Mutations in a minibinder against a CYTH domain-containing protein

A tyrosine is the only aromatic residue in the binding site of this CYTH domain-containing protein from Acidimicrobiia. It lies on a strand, in a surface that mixes charged, small and aliphatic side chains. All structures and binding effects described here are computed rather than measured.

Target sequence: MEDRRPGSGRYARLEREQRWVLDSVPTEARPRAEIVDRYLLGTRLRLRRMTSSDGLVLKLGQKVRVEATDPERVMVTSIYLSPEEFDVLATLPAAEIAKSRFVLPWGTGALAVDRFHGRLRGLVLAEIELGADDELLDPPPFARADVTHDDRYSGGELASATASEIAALLQRWI

Starting binder, 74 residues: MSAERKKRLAKYAFHLAQRLIDLDAMEEAREIYKALKKAKDSGSQEDFEALLRLAQEYSEKHGFPDLEEWLRRQ

Structure prediction before any mutation:
């Protein structure tokens, strides 16, 4: 295996998760952060600004799918940035999304529930991280649809979606 | 460790997982939640010691108050 390929770096980690569309943020979920993601055009890189009551996270991420047919398994590499480094990267062309993140303890982990803003207003997604060998979870009772295998709901696809594509995503659950 | 200390460690671990989420360290938060659930389900000394070691590792890594400092602030 060649170590100089995307996703094969020493600090790359396997990310495995399930995702669901929700009608609204569950009342038990607690607000944690405001997130702005910039998906750098022409790349697999995401620049994240995440603000909570306790601090600011500036992060550059790269996601590389392990197998084309397995969207659950992605190699992720992350680098925390200084404000100065973030500002330089923020000048690059990008597609942007903004969301409020809520958290709800669930099973052996936590659901991250994101309420999207701007062009994506009306979209609420939940995701939960799984260990490599964990069994898949049953959908939460408040989930409307399992979208784990639907690439249209990936952050990069959402960030670049046209108005008509967004309208279709928001209306399909009527 | 005593029953009371197990209870306080469990509260600390839950708090720590929330702080890890605030750092966008979701994998680490998952590991803490998993260790916490295992310890609470078993009640065993061994599982609570494992939870303590994991919590100490992440609190040190990120510069968070450790269990003893956190307890003093409560």
């Amino acid at each position: 295996m060649e170590d100089r390929r995307p996703g094969s770096g020493r600090y790359a980690r396997l990310e495995r998760e399930q995702r669901w569309v929700l009608d609204s943020v569950p009342t038990e979920a607690r607000p944690r952060a405001e997130i702005v993601d910039r998906y750098l055009l022409g790349t697999r890189l995401r620049l994240r600004r995440m603000t909570s009551s306790d601090g600011l996270v500036l992060k550059l991420g790269q996601k590389v799918r392990v197998e084309a047919t397995d969207p659950e398994r992605v190699m992720v590499t992350s680098i925390y940035l200084s404000p100065e480094e973030f500002d330089v990267l923020a000048t690059l062309p990008a597609a942007e999304i903004a969301k409020s993140r809520f958290v709800l303890p669930w099973g052996t982990g936590a659901l991250a529930v994101d309420r999207f803003h701007g062009r994506l207003r009306g979209l609420v997604l939940a995701e939960i991280e799984l260990g490599a060998d964990d069994e898949l979870l049953d959908p939460p009772p408040f989930a409307r649809a399992d979208v784990t295998h639907d690439d249209r709901y990936s952050g990069g696809e959402l960030a670049s979606a046209t108005a008509s594509e967004i309208a279709a995503l928001l209306q399909r659950w009527i | 460790m005593s029953a009371e200390r197990k209870k306080r460690l469990a509260k600390y671990a839950f708090h720590l997982a929330q702080r890890l989420i605030d750092l966008d360290a979701m994998e680490e938060a998952r590991e803490i939640y998993k260790a916490l659930k295992k310890a609470k389900d078993s009640g065993s000394q061994e599982d609570f010691e494992a939870l303590l070691r994991l919590a100490q590792e992440y609190s040190e890594k990120h510069g968070f108050p450790d269990l003893e400092e956190w307890l003093r602030r409560q």

Every mutation is in the binder. Each mutant is built on and compared with the reference, the best design so far, which is initially the starting binder.

The first mutant carries D22W and L23W in helix 1. Asp22 forms a salt bridge with target Arg32, and Leu23 makes a backbone hydrogen bond to target Tyr80. Owing to these mutations, the complex is predicted to weaken greatly. No reliable binding arrangement emerges, perhaps because a charge pair is lost and two bulky rings need room.

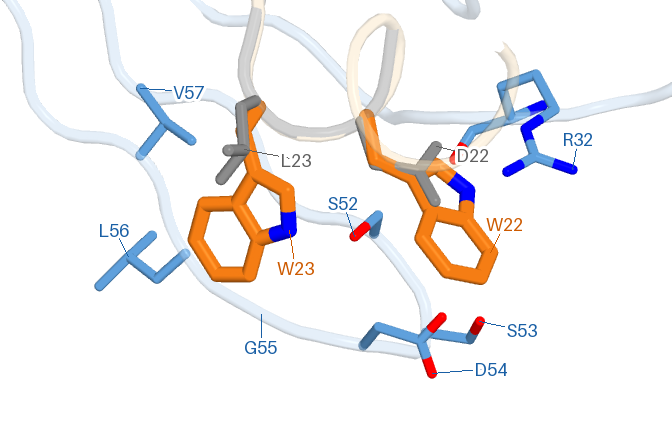
D22W and L23W overlaid on the reference near target Arg32, Ser52 and Asp54, with old side chains gray, new ones orange and target residues blue. Dashes in these pictures mark polar contacts in a single prediction; only those that persist from model to model count as bonds in the text.

Next come D24T, E27D and Y33R. Asp24, in the loop after helix 1, pairs with target Arg48, Lys59 and Arg101. In helix 2, Glu27 pairs with target Arg13, and Tyr33 rests on target Gly109 and Ala110. This is likely a far poorer binder than the reference. Its placement is uncertain, and removing an acid from among basic residues is one plausible cause.

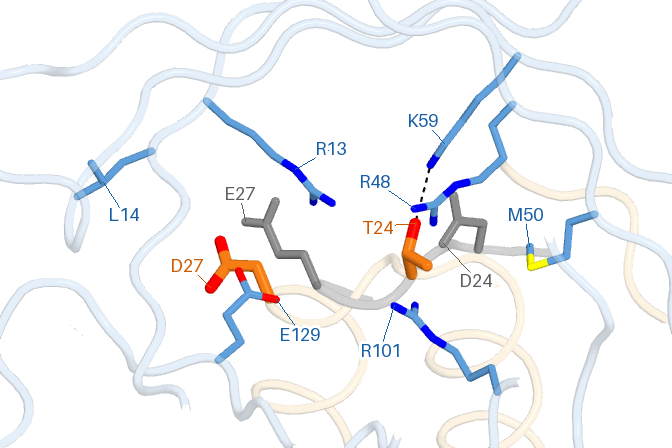
D24T and E27D near target Arg13, Arg48, Lys59 and Arg101.

I21Q, L23V and Q45E alter Ile21, which lies against target Val103, the backbone-bonded Leu23, and Gln45 in helix 3, which has no lasting contact. The modelled interface is plausibly much more stable, and this mutant becomes the reference. The binder shifts: Gln21 makes no persistent contact, while Val23 keeps the backbone bond. Binder Phe14 gains target Val103 and Ala110, and binder His15 bonds to target Asp54. The new seating may explain the gain, but no single mutation can be credited.

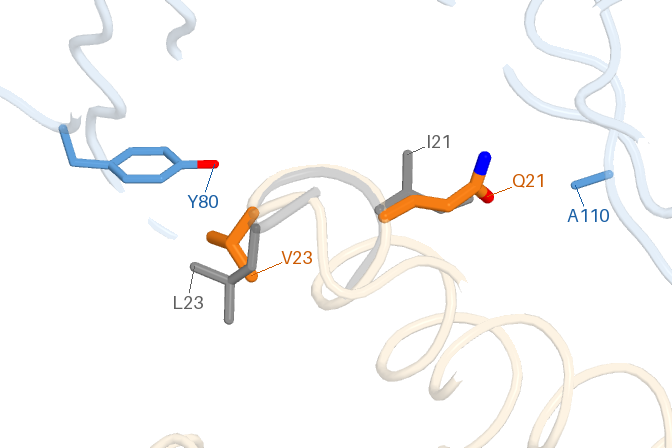
I21Q and L23V near target Tyr80 and Ala110, with the old binder overlaid on the new pose.

F14E, H15Y and R19A all fall in helix 1. Phe14 covers target Val103, Pro105 and Ala110, while His15 and Arg19 engage target Asp54. Predicted binding gets much worse. Tyr15 still bonds to that aspartate, but Ala19 only grazes it, and Glu14 retains just the proline contact. A carboxylate probably suits this nonpolar patch poorly, and the lost Arg19 salt bridge may add to the cost.

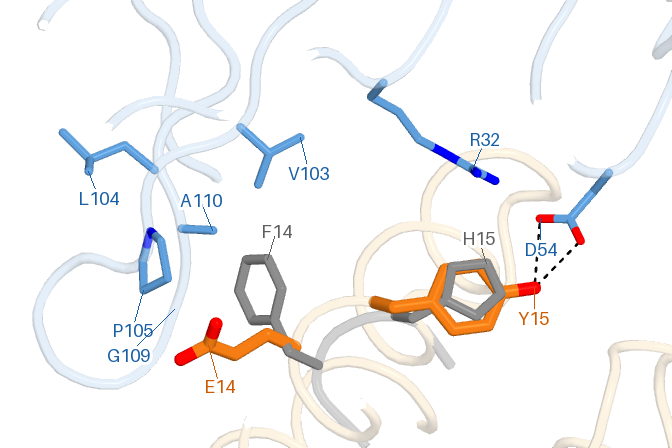
F14E and H15Y near target Asp54, Val103, Pro105 and Ala110.

V23I and A25P change Val23, backbone-bonded to target Tyr80, and loop residue Ala25, which has no regular partner. The result is a large predicted loss of affinity. The model cannot place the binder with confidence; proline may distort the loop beside binder Asp24.

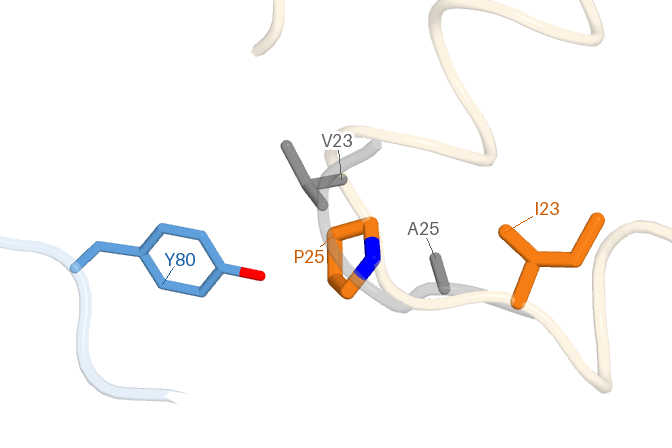
V23I and A25P overlaid on the reference near target Tyr80.

Q21M and K34Q replace Gln21, which makes no lasting contact, and Lys34, which leans on target Thr108. With both in place, binding is expected to be far weaker. No dependable complex results, and the sparse original contacts do not explain why.

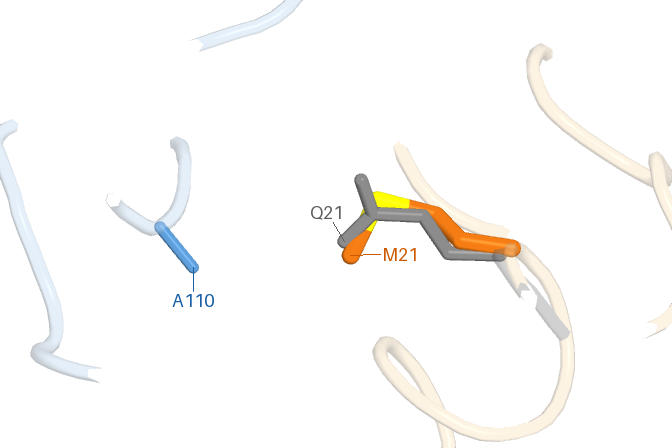
Q21M overlaid on the reference near target Ala110.

F14M, D24P and K37A remove the ring on the target's Val103 patch, an aspartate, and a lysine lying against target Gly107 and Thr108. In this reference, Asp24 forms salt bridges with target Arg13 and Lys59 and hydrogen bonds with target Ser78 and Tyr80. The modelled complex weakens sharply. Its geometry is unresolved, possibly because proline can supply neither the charge nor those side-chain bonds.

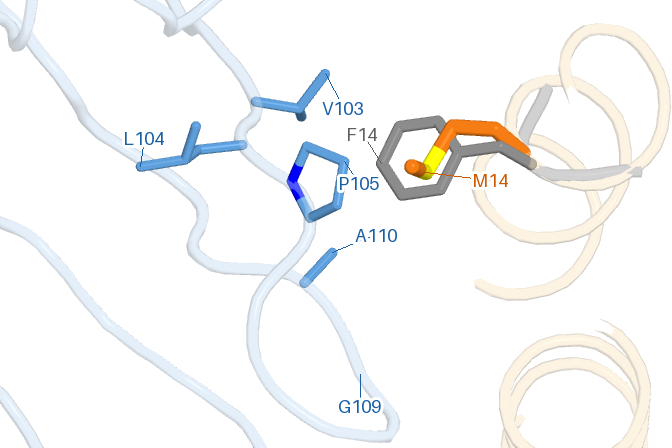
F14M overlaid on the reference near target Val103, Pro105 and Ala110.

Q18A, V23F and D24Y affect Gln18, which touches target Val103, the backbone-bonded Val23, and again Asp24. The mutant is likely a much poorer binder. No convincing arrangement is found. A large neutral ring in the aspartate's polar niche is a reasonable suspect, though it is not tested alone.

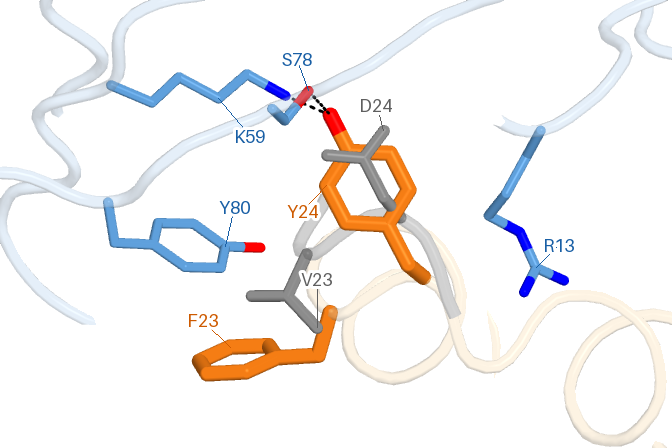
D24Y and V23F near target Arg13, Lys59, Ser78 and Tyr80.

R30L and K37R lie in helix 2. Arg30 pairs with target Glu129 and bonds to the backbone of target Leu130, while Lys37 meets the target's Gly107 and Thr108. The predicted interface is far less stable. The binder's position becomes doubtful, perhaps because leucine cannot reproduce the polar interactions of Arg30.

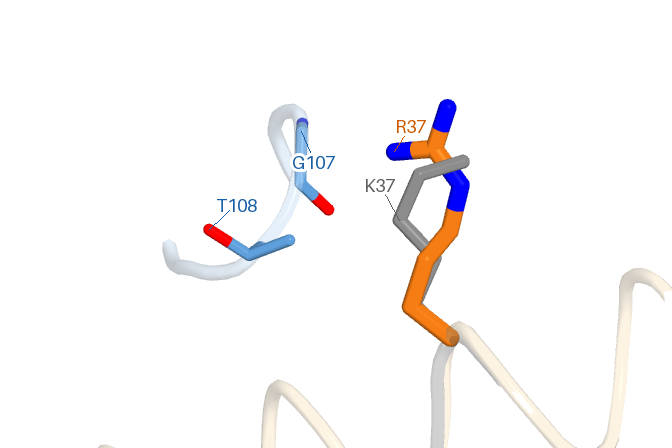
K37R overlaid on the reference near target Gly107 and Thr108.

Q21W and Y33I exchange Gln21, with no fixed partner, and Tyr33, which spans target Thr108, Gly109 and Ala110. Computed binding gets much worse. No trustworthy model forms. Branched isoleucine may cover this stretch less well than a flat ring, or tryptophan may crowd the interface.

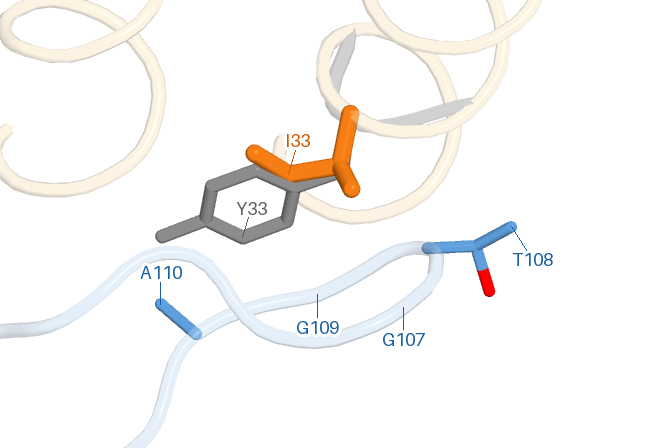
Y33I overlaid on the reference near target Thr108, Gly109 and Ala110.

V23A and M26Q change Val23, backbone-bonded to target Tyr80, and Met26, which sits against target Glu129 at the start of helix 2. Predicted affinity is about level, and the reference stands. Ala23 preserves the backbone bond, which needs no particular side chain. Gln26 adds a hydrogen bond to target Arg13, with no apparent net benefit.

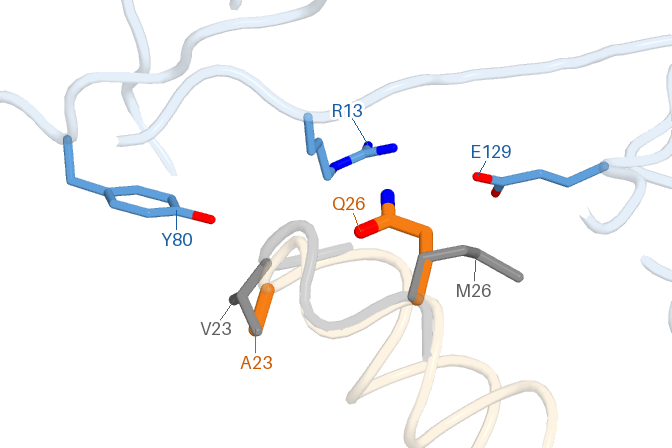
M26Q and V23A near target Arg13, Tyr80 and Glu129.

V23F and M26N alter the same residues beside target Tyr80 and Glu129. With these in place, predicted binding is stronger, and the mutant becomes the reference. Phe23 keeps the backbone bond and nestles against target Val57 and Tyr80. Asn26 hydrogen-bonds to both target Arg13 and Glu129, as suits an amide that can accept and donate. Either change could contribute, apparently outweighing the loss of binder Arg19's salt bridge to target Asp54.

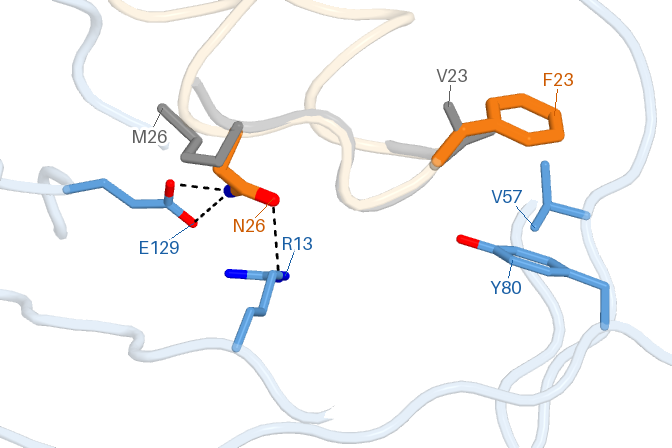
M26N and V23F near target Arg13, Val57, Tyr80 and Glu129.

E4R, K11E and F23V reverse two helix 1 charges that have no stable target contacts and remove the ring from target Val57 and Tyr80. The modelled complex holds about as well as before, so the reference is kept. Val23 retains the backbone bond, and binder Arg19 regains its salt bridge. The ring thus appears dispensable, hinting that Asn26 matters more, although the other changes could be compensating.

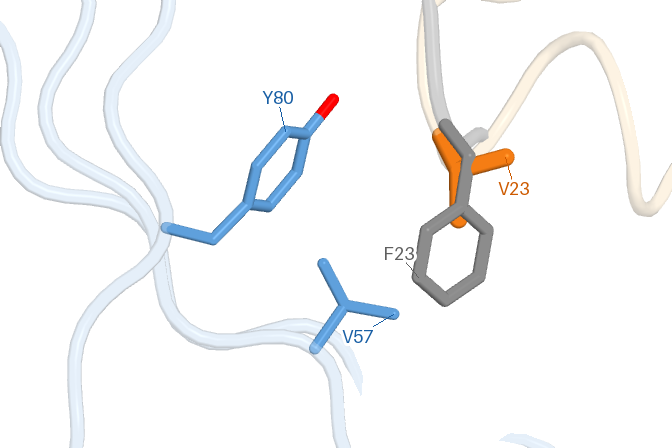
F23V near target Val57 and Tyr80.

Y33F and K37R are conservative changes to residues lying along the target from Gly107 to Ala110. This is likely a poorer binder. Phe33 still covers that stretch, and Arg37 bonds to the backbone of target Gly107. Elsewhere, binder Asp24 loses its salt bridge to target Arg13 and binder Asn26 loses touch with it, which may account for the decline.

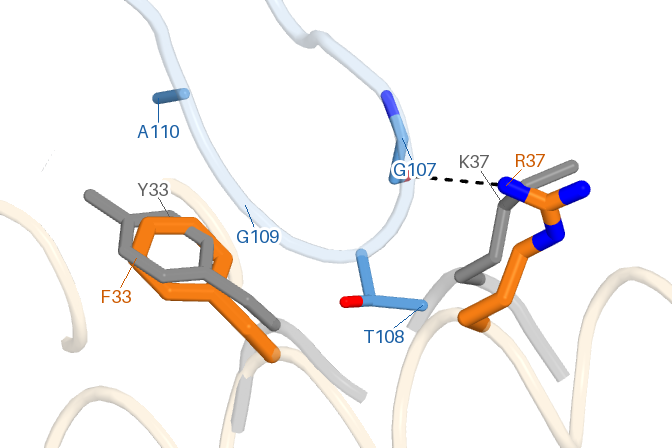
Y33F and K37R near target Gly107, Thr108, Gly109 and Ala110.

Q18M, D22N and F23M replace Gln18 at target Val103, Asp22 at target Arg32 and Met50, and Phe23 at target Val57 and Tyr80. The interface is predicted to be much less stable. The binder has no well-defined placement, possibly because neutral asparagine cannot sustain the salt bridge to the arginine.

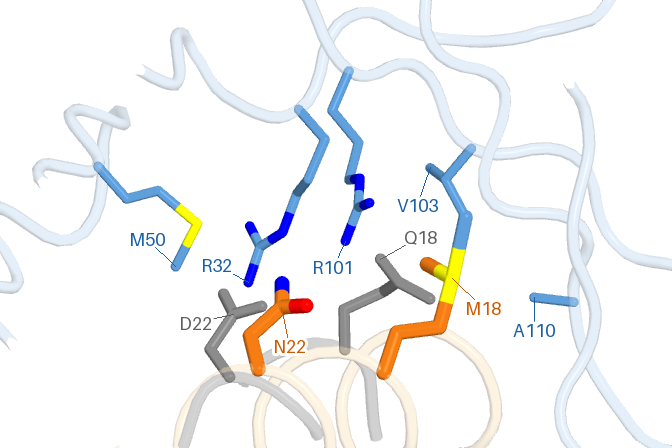
D22N and Q18M near target Arg32, Met50 and Val103.

Q18N and D22N shorten the residue on target Val103 and neutralize the partner of target Arg32, leaving Phe23 intact. Expected binding again gets far worse. The arrangement is unreliable here too. The lost charge is a common thread, but position 18 changes in both mutants, so the cause stays open.

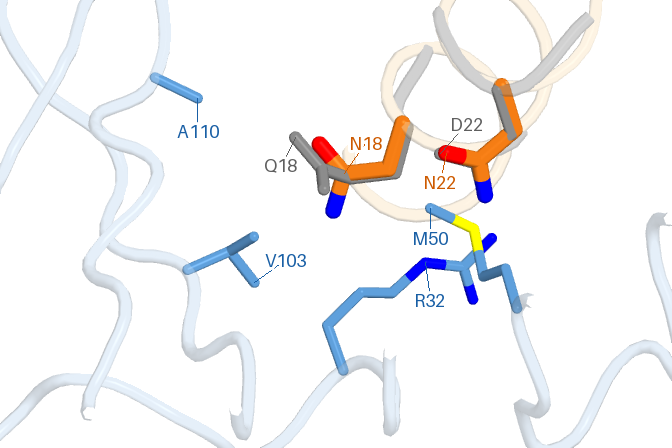
D22N and Q18N overlaid on the reference near target Arg32, Met50 and Val103.

F14V, D24E and N26H change Phe14 on the target's Val103 patch, Asp24 in its polar niche, and Asn26 between target Arg13 and Glu129. Predicted affinity falls steeply. Val14 no longer reaches target Ala110, and His26 keeps its hydrogen bond only to the glutamate. Glu24 merely brushes target Arg13, Ser78 and Tyr80, suggesting that the niche selects for side-chain length as well as charge.

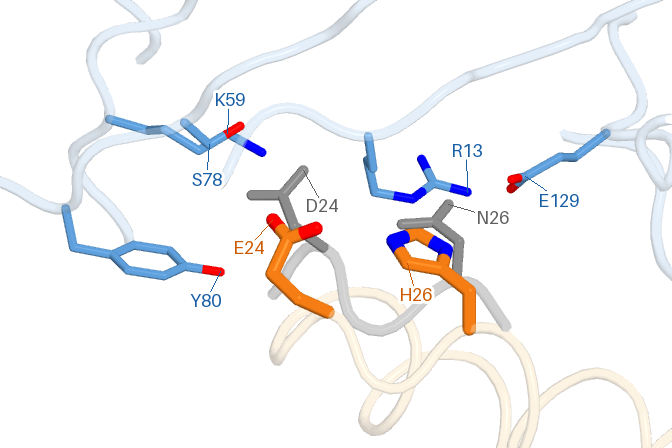
D24E and N26H near target Arg13, Lys59, Ser78, Tyr80 and Glu129.

The best design overall is the V23F and M26N mutant, which differs from the start by I21Q, L23F, M26N and Q45E. Its interface is modelled with confidence, and it is predicted to bind far better than the starting binder.

Final sequence: MSAERKKRLAKYAFHLAQRLQDFDANEEAREIYKALKKAKDSGSEEDFEALLRLAQEYSEKHGFPDLEEWLRRQ

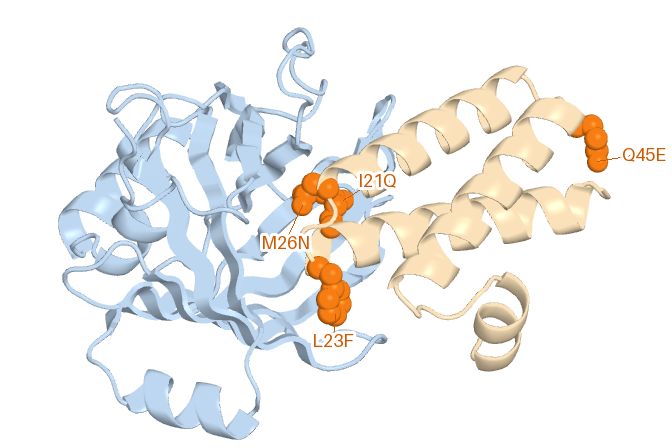
The final complex, with the target pale blue, the binder pale orange and side chains that differ from the start as orange spheres.

The predictions favor a binder centered on Asp24, whose short acidic side chain meets target Arg13, Lys59, Ser78 and Tyr80. Around it they favor an acid at binder position 22 for target Arg32, a short amide at 26 between target Arg13 and Glu129, and arginine at 30 for that glutamate. Aromatic rings at 14 and 33 suit the target's Val103 to Ala110 surface, with Gln18, Lys34 and Lys37 alongside, while His15 and Arg19 face target Asp54. Position 23 bonds through its backbone and can accommodate alanine, valine or phenylalanine. Because mutations always come in groups, these preferences are inferences. On that basis, the changes to avoid are neutralizing Asp22, replacing Asp24 even with glutamate, putting proline in the loop, and trading the rings at 14 and 33 for charged or aliphatic side chains.